Target, a Nudix hydrolase domain-containing protein: MWNEVGFSGTKIALMCETALVAYLRDEKEGIPFPGLWDLPGGGREADENPVDCVIREVEEEFGLRLSAERISGLTRYVSQTPGGLDTYFCRADVSAEEIQQIRFGSEGQRWSLMPIEMFISHKRAIPHLQHRLKALLAVS

Starting minibinder, 66 residues: MITAKEMIKFLKLLLKVGRDEEQFLFVRKSFKDPKVRAKMTEEQLAEVEKLLDEVRKKYFPGLPPD

Co-folded model of the target and the binder:
């Protein structure tokens, strides 16, 4: 199930009913996707598996502590770049109470509880995440 | 394209948690789209209008009623 060679990171759709948690990336030069709407998650550290990776990232950047059993729809995306590492995408449902407890970290300009349809159609959202979210929703 | 049910659910969620004005304005703009409105019942139209006003009054009182 896990990639034996490794992976570079995990992203997650934290969903609350018809909305999800999104954040706006910094505008600074030299980072990927500056000023675009992004989803929680990030790069692998140490020898984490994909689920542990995304749980750590969500806690660090949003202050939410998720247990592994809340993660679903874990999907592997094979790198299109020779020598590149795969990434993972997944889902968790969060409550309105958990949304109210979010404490946003220092990475990014701000966060939002965004209608899923707004993220999918947003001209300033990261395109591959829009596609992966659509794919995840189509399986349900 | 956002549906009537999705709008109603999102606005009810906003009443509970309150959040960014941009997302509220997206829903308000979508509600003005004739293609969206054509798929709504009179009951759904009235409910969305009520929820938009309630959310605005509670969280965005500086915005016009529209």
């Amino acid at each position: 199930m896990w990639n034996e060679v490794g992976f570079s990171g995990t992203k997650i759709a934290l969903m609350c009913e018809t909305a999800l948690v999104a954040y706006l990336r910094d505008e600074k030069e030299g980072i990927p996707f500056p000023g675009l709407w992004d989803l929680p998650g990030g790069g692998r550290e140490a020898d984490e598996n994909p689920v542990d990776c995304v749980i750590r990232e969500v806690e660090e950047e949003f202050g939410l502590r998720l247990s592994a059993e809340r993660i679903s729809g874990l999907t592997r995306y094979v790198s299109q770049t020779p020598g590149g590492l795969d990434t993972y995408f997944c889902r968790a449902d969060v409550s309105a109470e958990e949304i109210q407890q979010i404490r946003f970290g220092s990475e990014g300009q701000r966060w939002s509880l965004m209608p899923i349809e707004m993220f999918i159609s947003h001209k300033r959202a990261i395109p591959h995440l829009q596609h992966r979210l659509k794919a995840l929703l189509a399986v349900s | 394209m956002i549906t009537a049910k999705e709008m109603i659910k999102f606005l009810k969620l906003l009443l509970k948690v309150g959040r960014d004005e941009e997302q509220f304005l997206f829903v308000r703009k979508s509600f003005k789209d004739p293609k969206v409105r054509a798929k709504m019942t009179e009951e759904q139209l009235a409910e969305v209008e009520k929820l938009l006003d309630e959310v605005r009054k509670k969280y965005f009182p500086g915005l016009p009623p529209d």

The site centered on the target's strand from Arg110 to Pro115, flanked by Cys16 to Ala19 and by helices carrying Ile99 and Met118. The binder's first helix supplied the hydrophobic Phe10, Leu13 and Val17, while the following loop and second helix lay along the strand and reached target Met118. All structures and changes in binding were predicted, not measured.

## Trial 1: p.Asp20Leu and p.Gln23Glu

Binder Asp20, in the loop, formed a salt bridge with target Arg110. Binder Gln23, in helix 2, hydrogen-bonded to target Ser112 and lay against Met114, Pro115 and Met118. The double variant was a weaker predicted binder than the parent sequence, meaning the best design so far. Leu20 traded the bridge for contact with target Leu113, while Glu23 kept its partners. The two effects could not be separated.

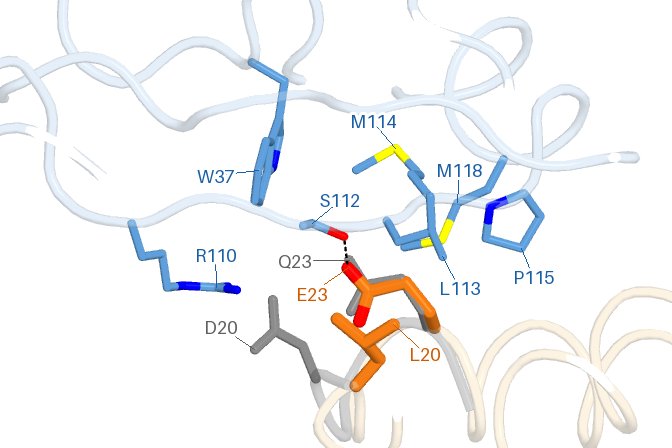
Binder p.Asp20Leu and p.Gln23Glu near target Arg110, Ser112 and Leu113, with old side chains gray, new ones orange and target residues blue. Each close-up shows one of several predicted models, with close polar atoms joined by dashes; the text follows the consensus of the predictions, so the two can differ.

## Trial 2: p.Leu13Tyr

Binder Leu13 rested against target Cys16 and Leu113. When p.Leu13Tyr was introduced, predicted binding was weakened. Tyrosine kept only Leu113, and contacts shifted along helix 1, suggesting that the ring was too bulky.

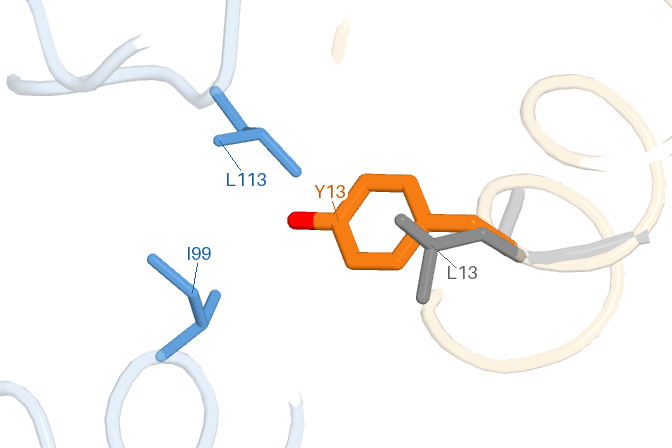
Binder p.Leu13Tyr near target Ile99 and Leu113, with the old binder laid onto the new pose.

## Trial 3: p.Phe10Trp

Binder Phe10 covered target Ala19 and Pro115. The p.Phe10Trp variant was predicted to bind worse. Tryptophan hydrogen-bonded to the backbone of target Leu113 but left Ala19, so the new bond apparently did not repay a poorer nonpolar fit.

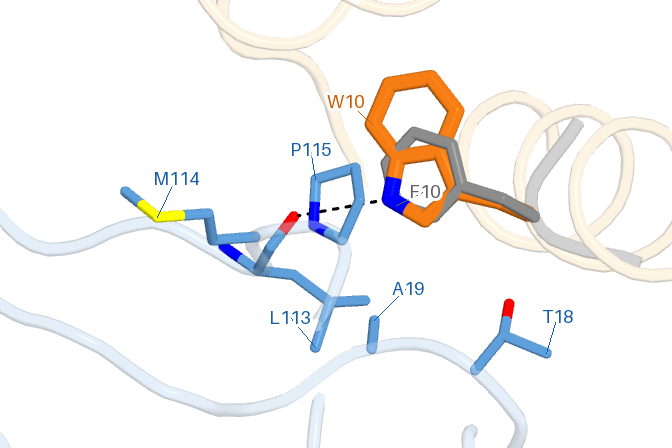
Binder p.Phe10Trp beside target Ala19, Leu113 and Pro115.

## Trial 4: p.Val17Ala

Binder Val17 nestled among target Ala96, Ile99 and Gln100. Taken on its own, p.Val17Ala appeared to disfavor modeled binding. Alanine only grazed Ile99, probably leaving this patch underfilled.

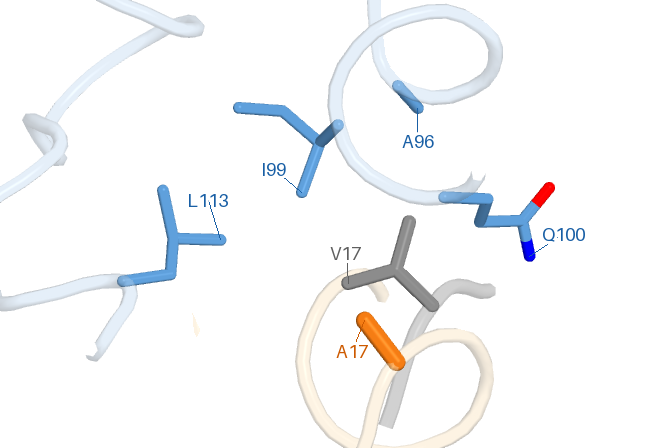
Binder p.Val17Ala facing target Ala96, Ile99 and Gln100.

## Trial 5: p.Arg19Gln

In the binder's loop, Arg19 touched target Trp111 and hydrogen-bonded to its backbone. When p.Arg19Gln was modeled, the complex was stabilized, and the mutation was carried forward. Glutamine still touched Trp111 but bonded to the backbone of target Leu113, which may have suited its shorter, neutral side chain.

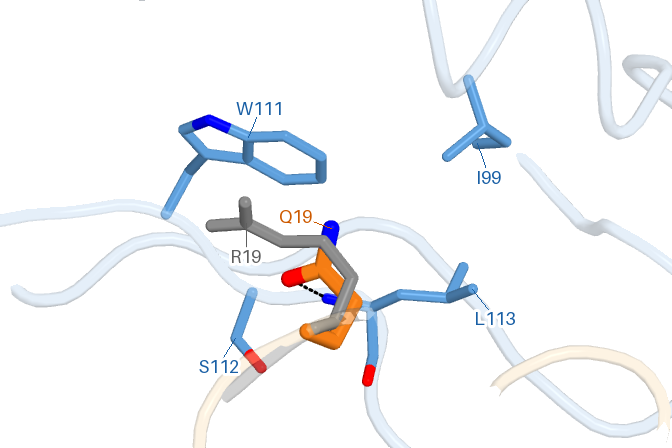
Binder p.Arg19Gln beside target Trp111 and Leu113.

## Trial 6: p.Glu22Tyr

Binder Glu22, in helix 2, formed a salt bridge with target Arg110 and touched Met118. The p.Glu22Tyr variant was a weaker predicted binder than the parent sequence. Tyrosine met target Trp37 instead, probably a poor exchange for the charge pair.

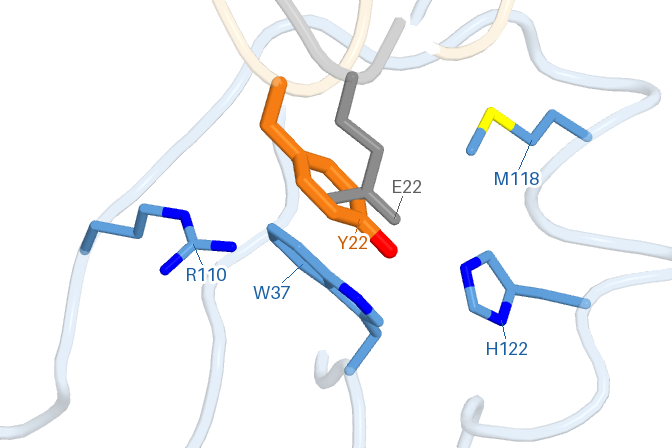
Binder p.Glu22Tyr near target Trp37, Arg110 and Met118.

## Trial 7: p.Asp20Ile and p.Phe26Tyr

Binder Asp20 paired with target Arg110, and binder Phe26, in helix 2, covered target Pro115 and Met118. When both mutations were introduced, predicted binding was greatly weakened. The binder could not be placed reliably, so no contacts explained the loss.

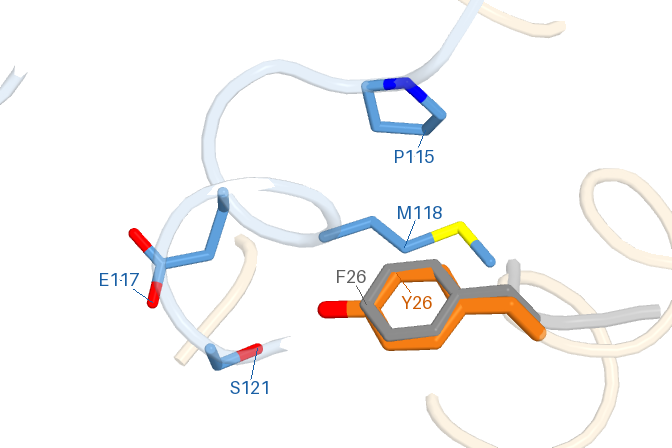
Binder p.Phe26Tyr near target Pro115 and Met118.

## Trial 8: p.Glu22Leu

Binder Glu22 still engaged target Arg110 and Met118. The p.Glu22Leu variant was predicted to bind far worse. Leucine merely brushed Arg110. Together with the tyrosine result, this suggested that the position needed its negative charge.

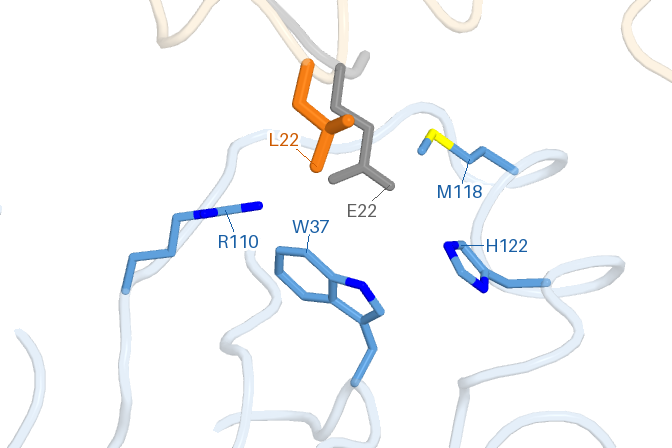
Binder p.Glu22Leu facing target Arg110 and Met118.

## Trial 9: p.Phe10Tyr

This mutation added a hydroxyl to binder Phe10, which lay on target Ala19 and Pro115. On its own, it appeared to disfavor computed binding. Tyrosine kept both contacts and bonded to the backbone of target Leu113, but the binder's first residues lost interactions with target Thr18 and Glu117. Accommodating the hydroxyl may have displaced that end of the binder.

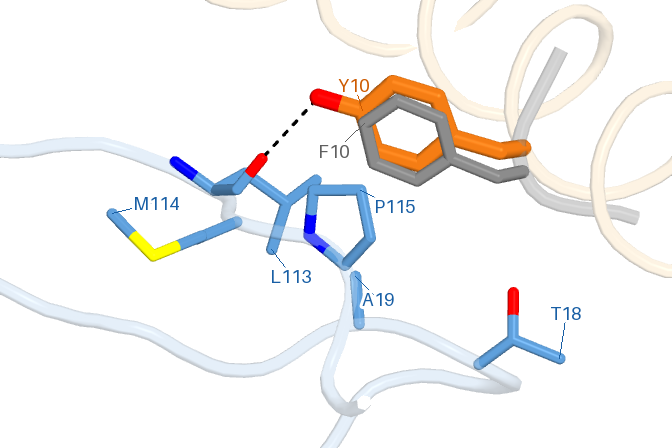
Binder p.Phe10Tyr beside target Ala19, Leu113 and Pro115.

## Trial 10: p.Gln23Trp

Binder Gln23 bonded to target Ser112 and touched Met114, Pro115 and Met118. When p.Gln23Trp was modeled, the complex was strongly destabilized. Tryptophan kept those partners and added target His122, yet the binder's amino-terminal end again lost interactions with target Thr18 and Glu117. The large ring plausibly shifted the binder, so a local gain came at a distant cost.

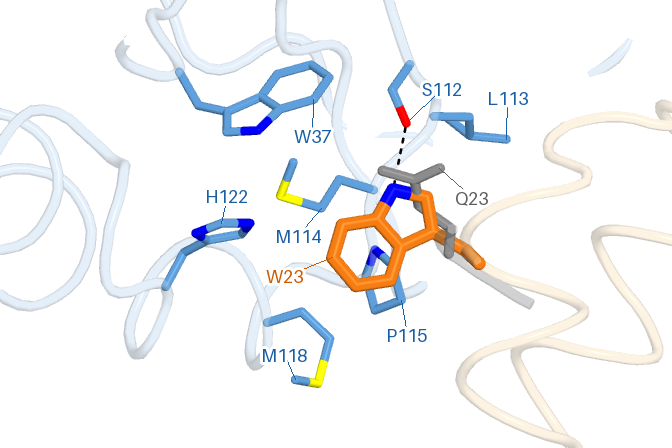
Binder p.Gln23Trp among target Ser112, Met114, Met118 and His122.

## Trial 11: p.Phe26Trp

Binder Phe26 sat on target Pro115 and Met118. The p.Phe26Trp variant was a far stronger predicted binder and became the parent sequence. Tryptophan retained both contacts and reached target Glu117, its broader ring probably burying more surface.

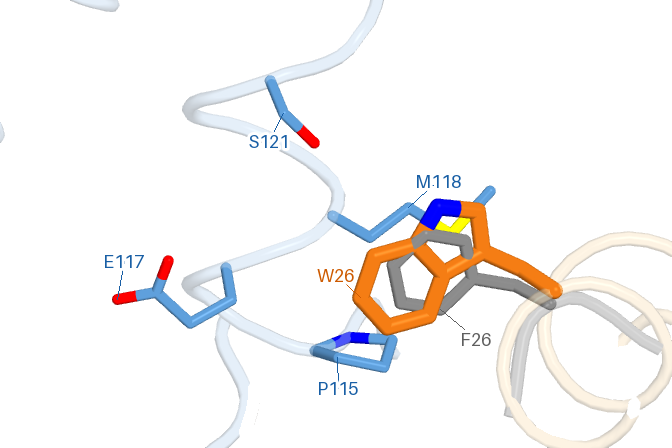
Binder p.Phe26Trp against target Pro115, Glu117 and Met118.

## Trial 12: p.Asp20Phe

Binder Asp20 paired with target Arg110 and touched Ser112. When p.Asp20Phe was introduced, predicted binding was improved, and the mutation was kept. Phenylalanine spread over target Trp111, Ser112 and Leu113, while binder Gln19 lost contact with Trp111. Covering the strand with a flat ring apparently outweighed the lost salt bridge.

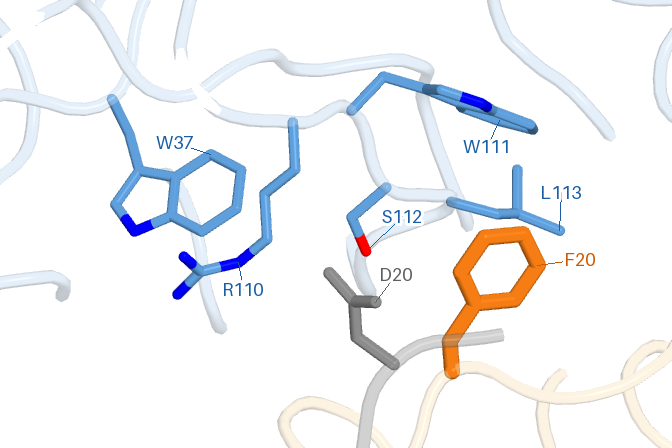
Binder p.Asp20Phe along target Arg110, Trp111, Ser112 and Leu113.

## Trial 13: p.Asp53Asn

Binder Asp53, in helix 4, had no lasting contact with the target. The p.Asp53Asn variant was predicted to bind about as well and was not retained. Asparagine also found no partner, consistent with a position outside the interface.

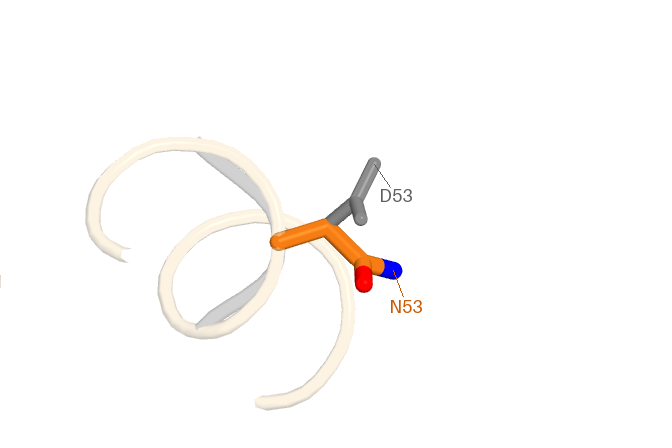
Binder p.Asp53Asn, with no target residue close enough to draw.

## Trial 14: p.Glu6Tyr and p.Gln23Trp

Binder Glu6, in helix 1, touched target Thr18 and made a backbone hydrogen bond with it. Binder Gln23 met target Ser112, Met114, Pro115 and Met118. Taken together, the mutations appeared to disfavor modeled binding strongly. Tyr6 bonded to the target backbone at Thr18, Ile116 and Glu117, and Trp23 kept glutamine's partners, but binder Met1 and Ile2 left target Glu117. Since p.Gln23Trp had been costly alone, the tyrosine's effect remained uncertain.

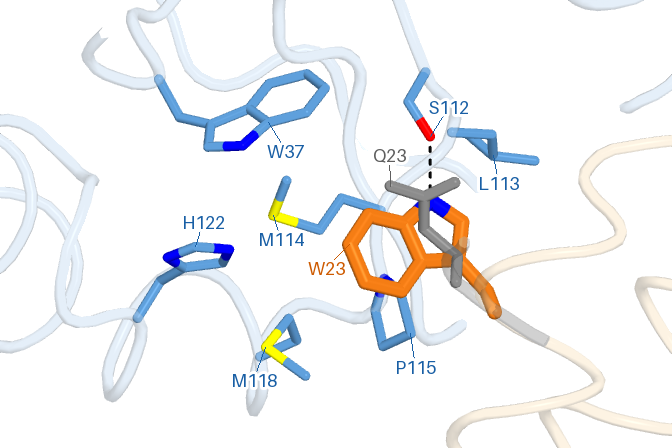
Binder p.Gln23Trp near target Ser112, Met114, Pro115 and Met118.

## Trial 15: p.Glu6Leu

Binder Glu6 still lay against target Thr18. When p.Glu6Leu was modeled, the complex was strongly destabilized. Leucine touched Thr18 without the backbone hydrogen bond, and binder Ile2 lost target Glu117. A loosened amino-terminal end may have contributed, though these small changes hardly explained so large a loss.

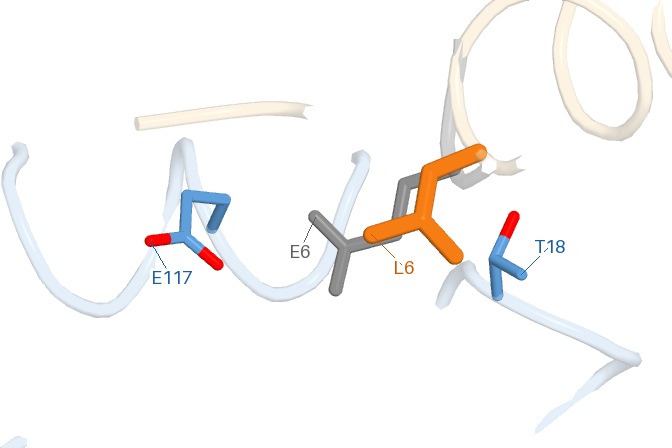
Binder p.Glu6Leu beside target Thr18 and Glu117.

## Trial 16: p.Val17Tyr and p.Glu22Phe

Binder Val17 contacted target Ala96, Ile99 and Gln100, and binder Glu22 paired with target Arg110. The double variant was a far weaker predicted binder than the parent sequence. No trustworthy arrangement of the complex emerged. Losing the charge pair probably hurt, as before, but crowding at position 17 was also possible.

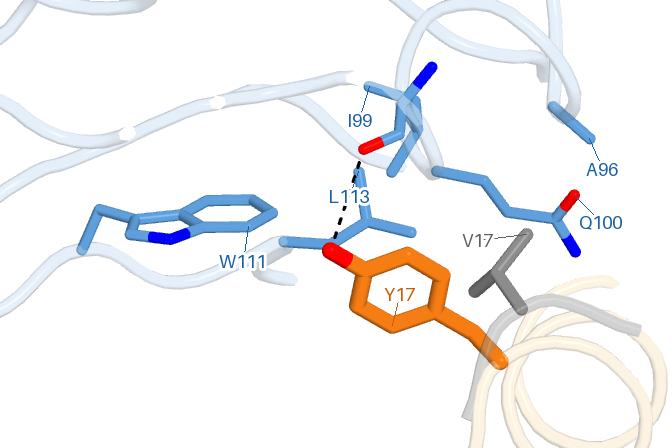
Binder p.Val17Tyr near target Ala96, Ile99 and Gln100.

## Trial 17: p.Gln19Arg and p.Gln23Pro

Binder Gln19 by now had no steady partner, whereas binder Gln23 bonded to target Ser112 and touched Met114, Pro115 and Met118. When both mutations were introduced, predicted binding was improved, and both were kept. The restored Arg19 made no steady contact, Pro23 only skimmed the target, and binder Phe10 gained target Met114. A compact proline may have let the binder settle, but neither mutation was tested alone in this parent sequence.

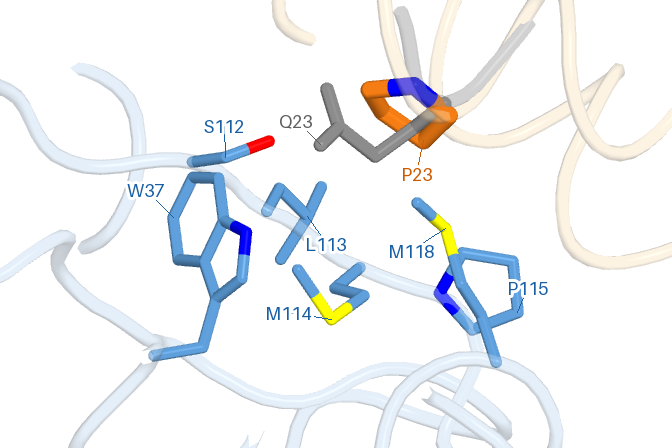
Binder p.Gln23Pro over target Ser112, Met114, Pro115 and Met118.

## Trial 18: p.Trp26Ile

Binder Trp26 spanned target Pro115, Glu117 and Met118. The p.Trp26Ile variant was predicted to bind far worse. Isoleucine reached only Met118, supporting the inference that this surface rewarded a broad aromatic ring.

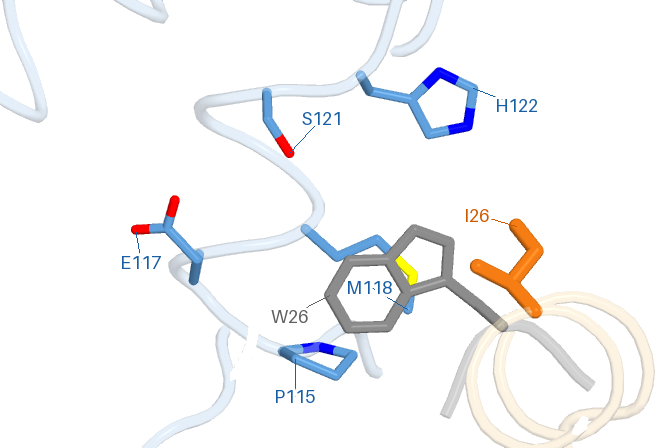
Binder p.Trp26Ile facing target Pro115, Glu117 and Met118.

## The final design and the target's preferences

The best design came from trial 17: MITAKEMIKFLKLLLKVGRFEEPFLWVRKSFKDPKVRAKMTEEQLAEVEKLLDEVRKKYFPGLPPD

It differed from the start by p.Asp20Phe, p.Gln23Pro and p.Phe26Trp, position 19 having returned to arginine. It was predicted to bind far better than the start, with a confidently modeled interface.

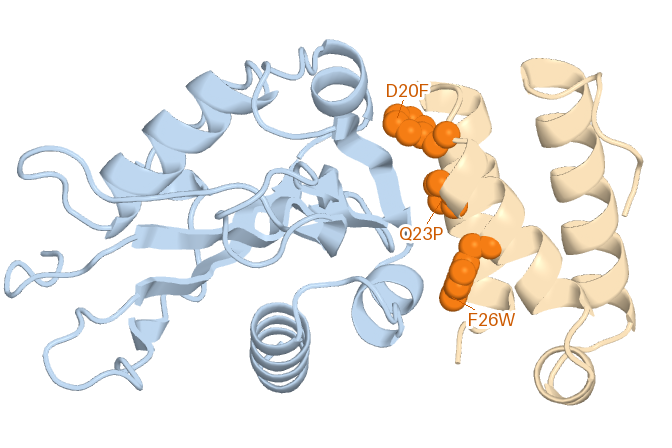
The final complex, with the target pale blue, the binder pale orange and side chains differing from the start as orange spheres.

The predictions favored aromatic cover at two binder positions: tryptophan at 26, over target Pro115, Glu117 and Met118, and phenylalanine at 20, along target Trp111 to Leu113. In helix 1 they favored closely fitted nonpolar side chains, with binder Phe10 on target Ala19 and Pro115, binder Leu13 on target Cys16 and Leu113, and binder Val17 by target Ile99. They also favored keeping two binder glutamates, Glu22 opposite target Arg110 and Glu6 beside target Thr18. Proline was accommodated at binder position 23, at least alongside Arg19.

The predictions argued against larger rings at binder positions 10 and 13, tryptophan at 23, smaller side chains at 17 and 26, and hydrophobic replacements at 6 and 22. Added local contacts were no guarantee of better computed binding, particularly when the binder's first residues lost their hold on target Glu117.